User: The target is Protein PHLOEM PROTEIN 2-LIKE A9-like from Acer, possibly just one domain of it, and the binder is a nanobody. What is the site like?

Target: MSHHEPESSEVSKTADETEITIRPRGFNIVWGKDTRYWQLPEKSLIIKTSTAEDLNRNKDTEAAAELKQVCWLEITGSVDVKAGKKYAIEFQVSMKPDAFGWSGCPVFMMAKVGKKGKYIWKKITTLEKRTNTDPFSIPETNSQLTIDVSSNATAPDNKLFFGLYEVWSGKWKGGLLIHKAIIRQI

Starting binder: QVQLVESGGGLVQAGGSLRLSCGASGTNIRYYNMGWYRQASGKQRELVASILNSGLTLYADSVKGRFTISRDNAKNTVYLQMNSLKPEDTAVYYCKAWGERGPGIEHYWGQGTQVTVSS

In silico complex, binder last:
């Protein structure tokens, strides 16, 4: 199994901890080490820089994982969250002009808090037949995936797990670019 | 040779319950995702419930809150508990096992068991 294991350096938070961003090498990606099926962005080597703007620009502009082709799509991650807060989860993605295999495909996002928390699933129907290559969010902003964290949550039950799944159809699919995940307190 | 054998189907009154079982042989189900599909007369086969090898479960909207999928890896068996049955649940129910074969999927189907819900 050629999983790509998450790299913690790819996770960042705003100073007030209300927004968490995960770059592609921060996910667990099934088959993510096999360049026949995925192309991950190069690890960002941050040479000492004179400004935070240069650092942020360098990290933001190069980060997309390309799904070349798989039957089994599974991308997962986890982040620490605050008790008593509500979060929205999204991926920012785009579709290459030659993307294929997504029509009728049962794509779902998942979220849960704690190891034994209830799963919340959201079906994703917006990967089919895009007319342009502009980035977009899944789920759409008018149909967010949200989850409440119990006010009594403590470690390890203060961990939000999330994922993007297509493991049912057996169809080959590809041409998806994953730019980042955003977990936002709302 | 992997074989899946469903049991527990039958005739039941609306509002009643049934428990389907799917026994596997020729493999160990702990390595597979397992699921139940159903096919009503004249319709396409549809997913009812799945349980991934990670333990994650997913249900069709039409059965959420009424059906529960579970697995017993020691008995090499997967179950579907069906409560509050409705006439529209009438169908042949099939067990499916599937797993990775390279970046592809290897899958097996059972023969099916009939569930009939009378009003």
């Amino acid at each position: 199994m050629s999983h790509h294991e998450p790299e913690s350096s790819e996770v960042s938070k705003t100073a007030d901890e209300t927004e968490i961003t995960i770059r592609p090498r921060g996910f667990n990606i099934v088959w993510g080490k096999d360049t026949r099926y995925w192309q991950l962005p190069e690890k960002s080597l941050i040479i000492k820089t004179s400004t935070a703007e240069d650092l942020n620009r360098n990290k933001d502009t190069e980060a997309a994982a390309e799904l070349k082709q798989v039957c089994w799509l599974e991308i997962t991650g986890s982040v620490d969250v605050k008790a008593g807060k509500k979060y929205a989860i999204e991926f920012q993605v785009s579709m290459k002009p030659d993307a294929f295999g997504w029509s009728g495909c049962p794509v779902f996002m998942m979220a849960k808090v704690g190891k034994k928390g209830k799963y919340i699933w959201k079906k994703i129907t917006t990967l089919e037949k895009r007319t342009n290559t502009d980035p977009f969010s899944i789920p759409e902003t008018n149909s967010q995936l949200t989850i409440d964290v119990s006010s009594n949550a403590t470690a390890p039950d203060n961990k939000l797990f999330f994922g993007l799944y297509e493991v049912w159809s057996g169809k080959w699919k590809g041409g998806l670019l994953i730019h980042k995940a955003i977990i936002r307190q709302i | 040779q992997v074989q899946l054998v469903e049991s527990g189907g039958g005739l039941v009154q609306a509002g009643g319950s049934l428990r389907l079982s799917c026994g596997a042989s020729g493999t160990n189900i702990r390595y597979y995702n397992m699921g139940w599909y159903r096919q009503a007369s004249g319709k396409q086969r549809e997913l009812v419930a799945s349980i991934l090898n990670s333990g994650l479960t997913l249900y069709a909207d039409s059965v959420k809150g009424r059906f529960t999928i579970s697995r017993d890896n020691a008995k090499n068996t997967v179950y579907l508990q069906m409560n509050s049955l409705k006439p529209e649940d009438t169908a042949v129910y099939y067990c499916k096992a599937w797993g990775e074969r390279g970046p592809g999927i290897e899958h097996y189907w059972g023969q099916g068991t009939q569930v009939t819900v009378s009003s």

Model: It is rich in aromatics. The target's strands supply F108, M110, Y119, W121 and Y165, and its loops add W31, Y37, C71, W72, V167, W168 and W172, among others. The binder's CDR2 mostly meets the strands, and its CDR3 the loops. Numbering is sequential along each chain, with no antibody scheme. Every structure and outcome here is computed, not measured.

User: Is complex formation favoured or disfavoured by L to I at binder position 58?

Model: Neither; predicted formation is about the same. In CDR2, L58 rests against the target's F108, W121 and W168. Isoleucine keeps these and adds M110, to no clear benefit. The parent sequence, the best so far, stays unchanged.

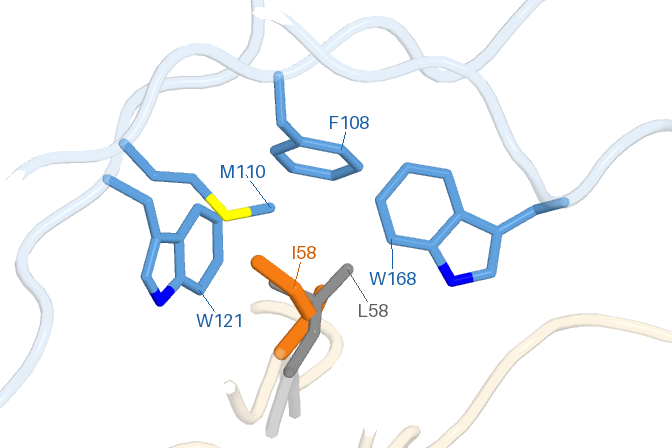
L to I at position 58 near F108, M110, W121 and W168, with the old side chain gray, the new one orange and target residues blue. The close-ups each come from a single predicted structure, whose polar contacts are dashed; the description keeps to bonds found in a majority of the models.

User: Does S to G at position 50 strengthen binding?

Model: No, predicted binding gets weaker. S50 in CDR2 hydrogen-bonds to the target's W168, and the variant cannot be placed reliably. Losing the hydroxyl may be the cause.

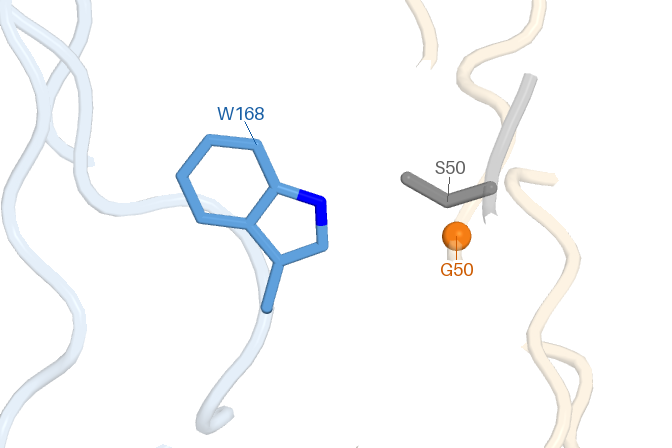
S to G at position 50, with target W168.

User: Would you expect G to R at position 55 to destabilise the complex?

Model: Yes, it is predicted to be less stable. G55 in CDR2 only grazes the target's Y119, and arginine leaves the binding mode uncertain. The loop may need glycine's small size or backbone freedom.

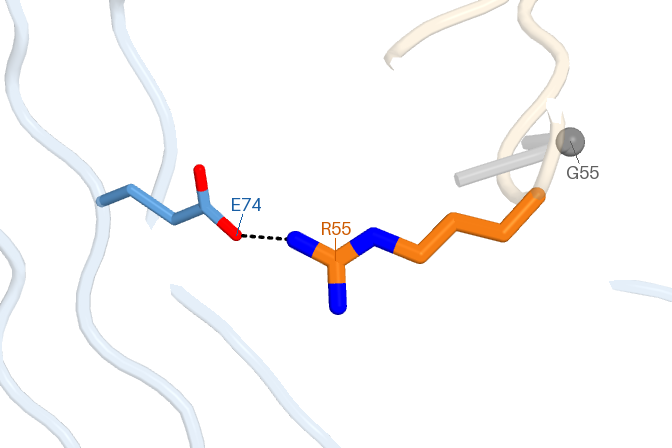
G to R at position 55, with target E74.

User: What's the binding outcome of H to Q at position 107?

Model: A large predicted improvement. Neither residue keeps a consistent hold on the target from this CDR3 position, so contacts don't explain it. This variant becomes the parent sequence.

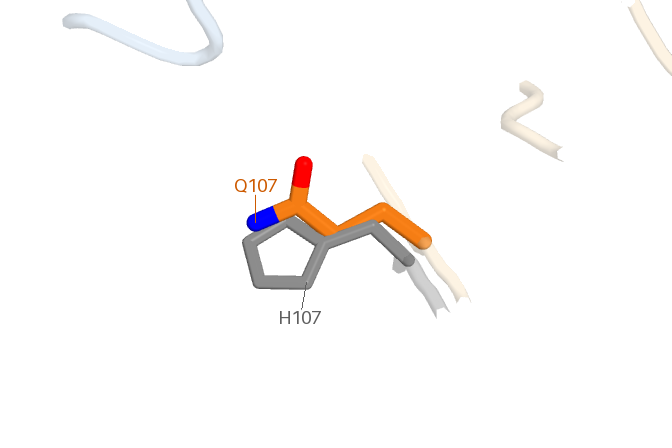
H to Q at position 107, with no target residue near enough to draw.

User: In what direction, if any, would S to L at position 50 move binding?

Model: Sharply downward, the predictions say. No dependable arrangement emerges. Like glycine, leucine lacks the hydroxyl to bond with the target's W168, and its bulk may add crowding.

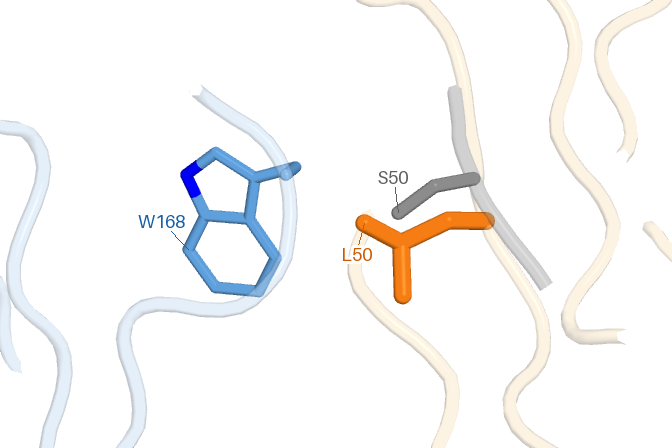
S to L at position 50, with target W168.

User: Quick q: does G to H at position 102 make it bind better?

Model: No, it is predicted to bind worse. In CDR3, G102's backbone hydrogen-bonds to the target's W31, whereas histidine only brushes W31, C71 and W72. The binder gains contacts with target W168, V167 and V30, but its T57 loses hydrogen bonds to target Y119 and W121, perhaps the greater cost.

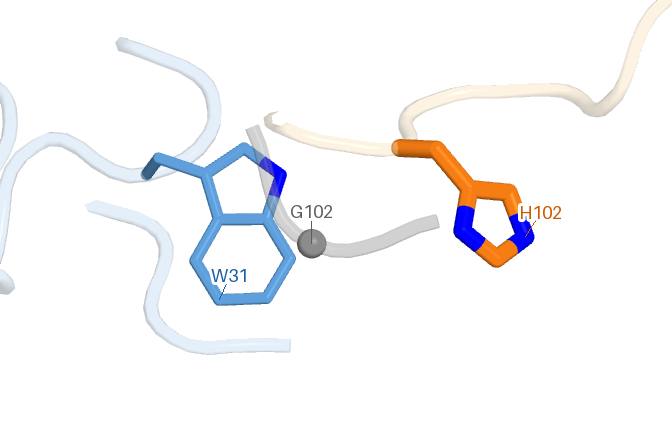
G to H at position 102, with target W31.

User: Is complex formation favoured or disfavoured by L to I at position 52?

Model: Disfavoured in the model. L52 in CDR2 lies against the target's W121 and Y165; isoleucine meets W168 instead, and the binder's T57 loses its bonds to target Y119 and W121. Branching nearer the backbone may shift the loop.

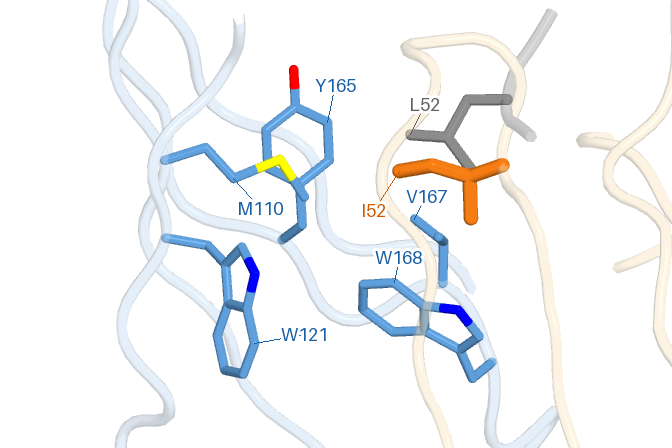
L to I at position 52, with target W121, Y165 and W168.

User: Does P to Q at position 103 strengthen binding?

Model: No, predicted binding gets much weaker. P103 in CDR3 nestles against the target's Y37 and W172 and makes a backbone hydrogen bond with C71. The variant has no trustworthy placement. Proline's ring probably both stiffens the loop and suits those aromatic faces.

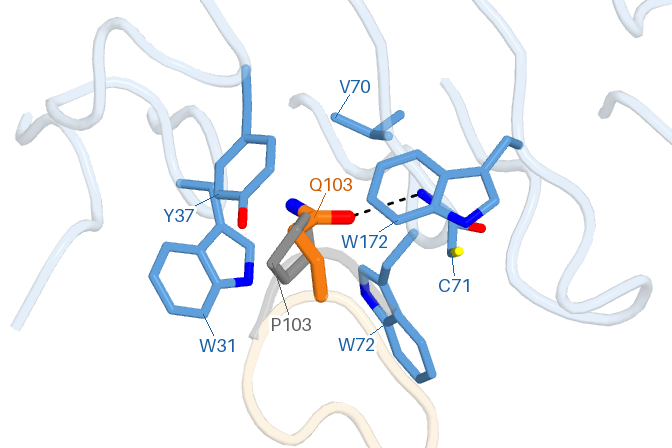
P to Q at position 103, with target Y37, C71 and W172.

User: Would you expect L to V at position 58 to destabilise the complex?

Model: Yes, the model expects strong destabilisation and settles on no clear complex. Valine may be too short to span the target's F108, W121 and W168, which leucine reaches and isoleucine reaches in the starting background.

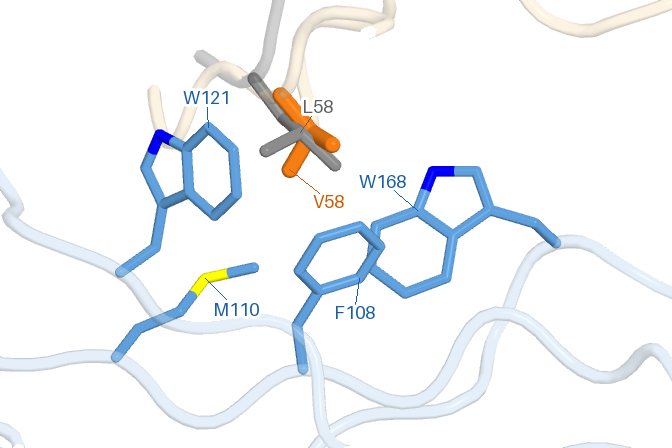
L to V at position 58, with target F108, W121 and W168.

User: What's the binding outcome of L to I at position 56?

Model: A large predicted reduction. L56 in CDR2 sits against the target's M110, Y119 and W121, and isoleucine trades W121 for Y165. The binder's L52 gains target V167, but T57 loses its bonds to target Y119. Shape seems to matter as well as hydrophobicity.

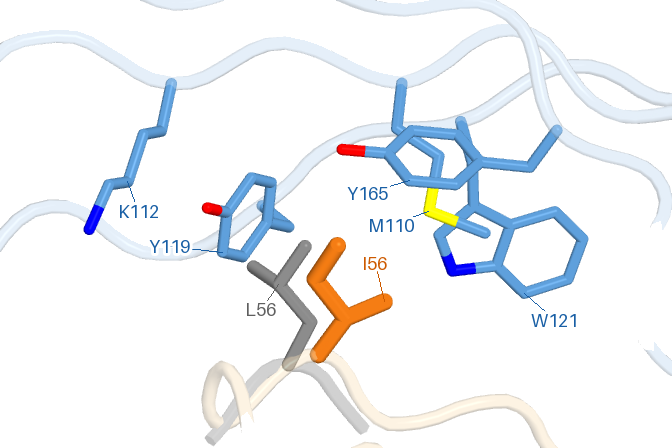
L to I at position 56, with target M110, Y119, W121 and Y165.

User: In what direction, if any, would T to I at position 57 move binding?

Model: Upward, as modelled. This CDR2 residue gives up its side-chain hydrogen bond to the target's Y119 but keeps its backbone bonds to Y119 and W121, while the binder's L52 gains target V167. Isoleucine shares threonine's branching, which may suit an extended backbone. The edit joins Q107 in the parent sequence.

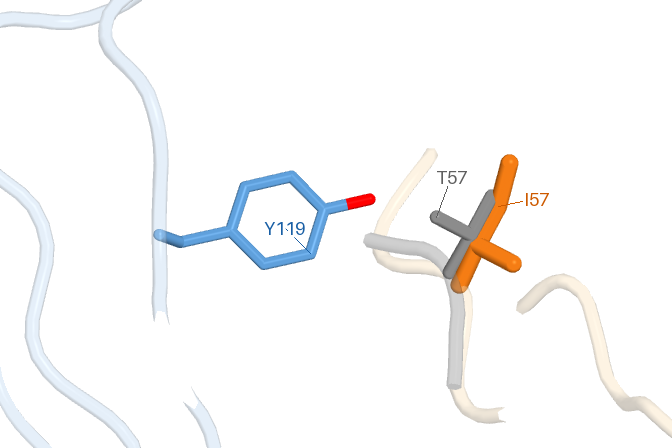
T to I at position 57, with target Y119.

User: Quick q: does G to F at position 102 make it bind better?

Model: Yes, predicted binding goes up. In this parent sequence, glycine merely skims the target's W31; phenylalanine lies against R36 and Y37. Its larger, nonpolar ring may suit that surface better than histidine does, though their backgrounds differ. This edit is carried forward too.

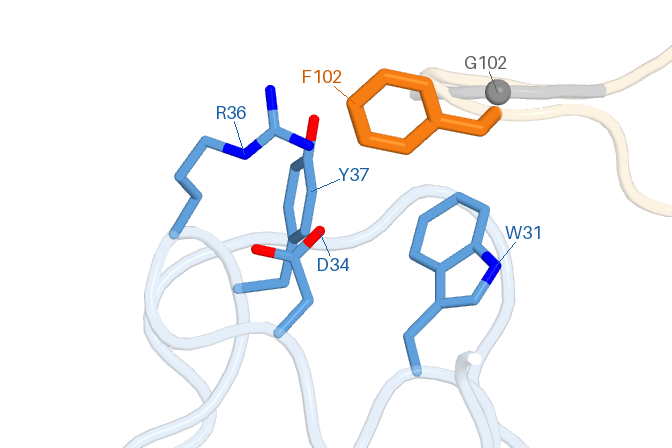
G to F at position 102, with target W31, R36 and Y37.

User: Is complex formation favoured or disfavoured by E to R at position 100?

Model: Strongly disfavoured, by prediction. E100 in CDR3 leans on the target's W72. Arginine adds V30, W31 and a salt bridge with E74, yet the binder's L56 leaves target W121 and I57 loses its backbone bonds. The new contacts may come at the price of unseating CDR2.

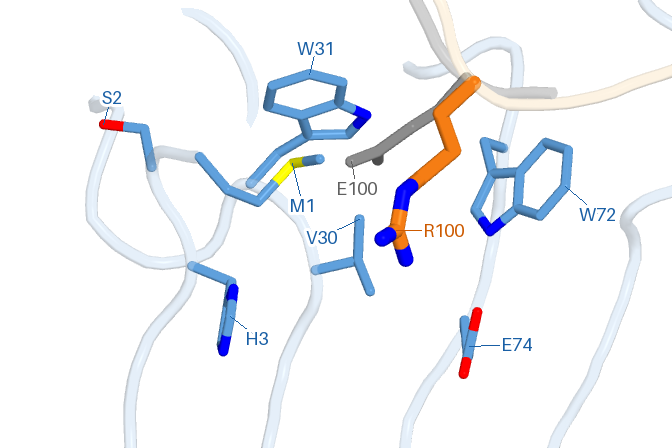
E to R at position 100, with target V30, W31, W72 and E74.

User: Does L to I at position 58 strengthen binding in the current parent sequence?

Model: No, predicted binding gets much weaker. Isoleucine keeps the target's F108 and W121 but loses W168. Despite gains at binder L52 and E100, L56 leaves target W121 and I57 loses its backbone bond to Y119. This edit is neutral in the starting design, so tolerance apparently depends on the surrounding sequence.

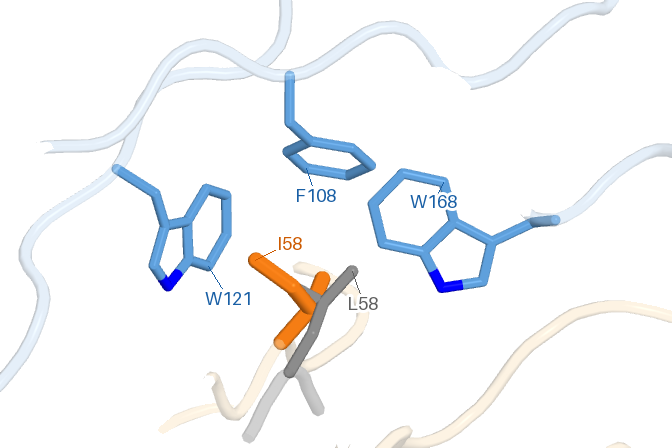
L to I at position 58, with target F108, W121 and W168.

User: Would you expect S to N at position 54 to destabilise the complex?

Model: Yes, it is predicted to be far less stable. S54 in CDR2 has no lasting target contact, and asparagine only grazes the target's Y119 and Y165. That explains little.

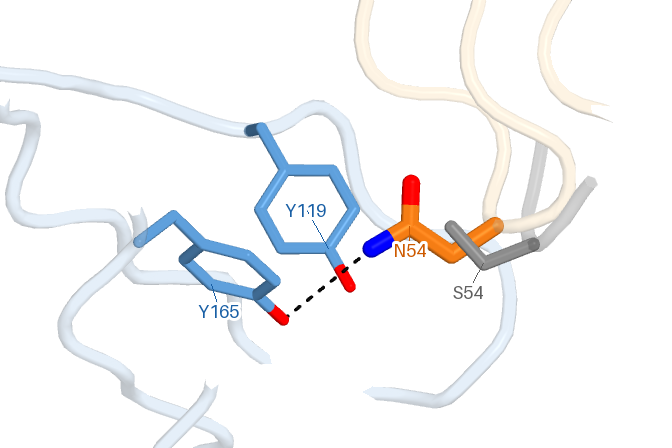
S to N at position 54, with target Y119 and Y165.

User: What's the binding outcome of G to F at position 104?

Model: A large predicted reduction. G104 in CDR3 lightly touches the target's C71. Phenylalanine reaches W172 and the binder's E100 gains target W31, but I57 loses its backbone bonds. The added bulk may tilt the binder.

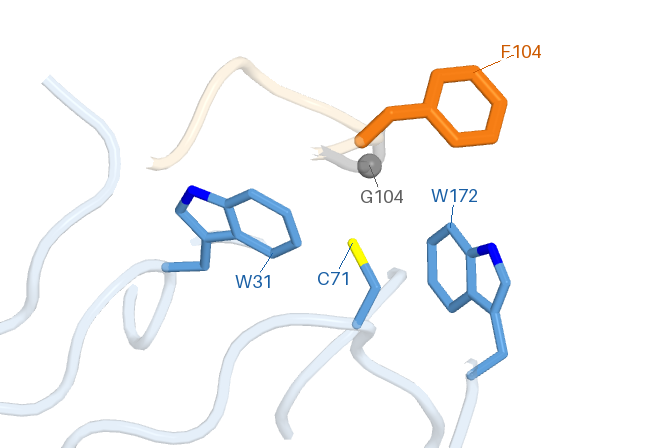
G to F at position 104, with target W31, C71 and W172.

User: In what direction, if any, would I to F at position 57 move binding?

Model: Downward, in the prediction. Phenylalanine keeps the backbone bonds to the target's Y119 and W121 and adds side-chain contact with Y119, so contacts don't explain the drop. The position may prefer isoleucine's compact, branched shape.

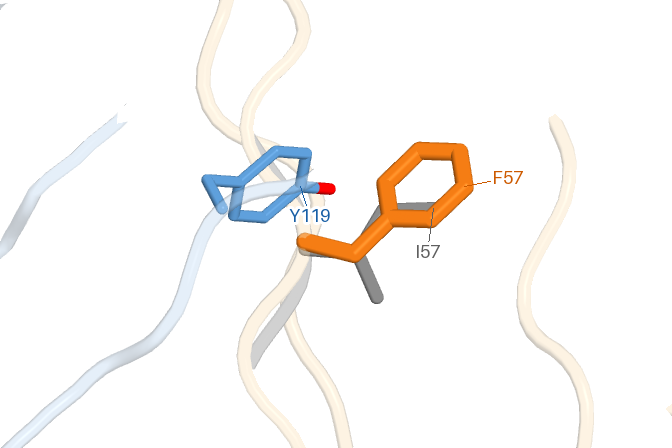
I to F at position 57, with target Y119.

User: Which design is best overall?

Model: The one carrying H to Q at position 107, T to I at position 57 and G to F at position 102. It is predicted to bind far better than the start, with a confidently modelled interface.

Final binder: QVQLVESGGGLVQAGGSLRLSCGASGTNIRYYNMGWYRQASGKQRELVASILNSGLILYADSVKGRFTISRDNAKNTVYLQMNSLKPEDTAVYYCKAWGERFPGIEQYWGQGTQVTVSS

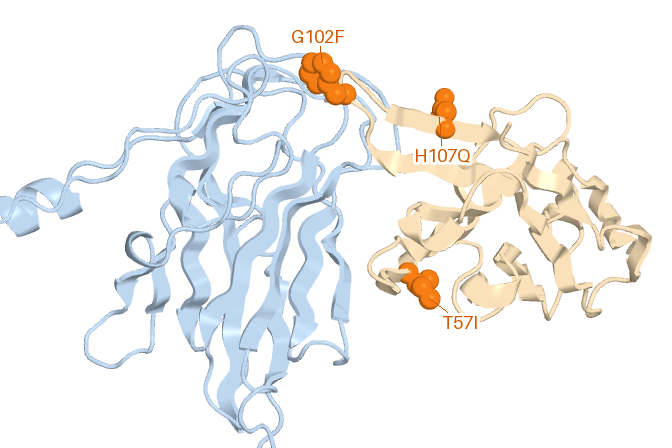
The final complex, with the target pale blue, the binder pale orange and side chains that differ from the start as orange spheres.

User: What does this target want from a binder?

Model: The predictions favour nonpolar side chains fitted closely to its aromatics. In CDR2, that means leucines at 52, 56 and 58 around the target's W121, a serine at 50 bonding to W168, and isoleucine at 57 with its backbone bonded to Y119 and W121.

In CDR3, they favour F102 against the target's R36 and Y37, P103 against Y37 and W172, and glutamine at 107. The binder's W98, E100 and I105 cover target W72, with W98 also holding V167 and W168, though W98 and I105 are never varied.

They disfavour replacing those CDR2 leucines with isoleucine or valine, the larger residues tried at 50, 54, 55 and 104, and arginine at 100. Extra contacts are no guarantee: every variant that loses a backbone bond at binder position 57 is predicted to bind worse, whatever it gains elsewhere.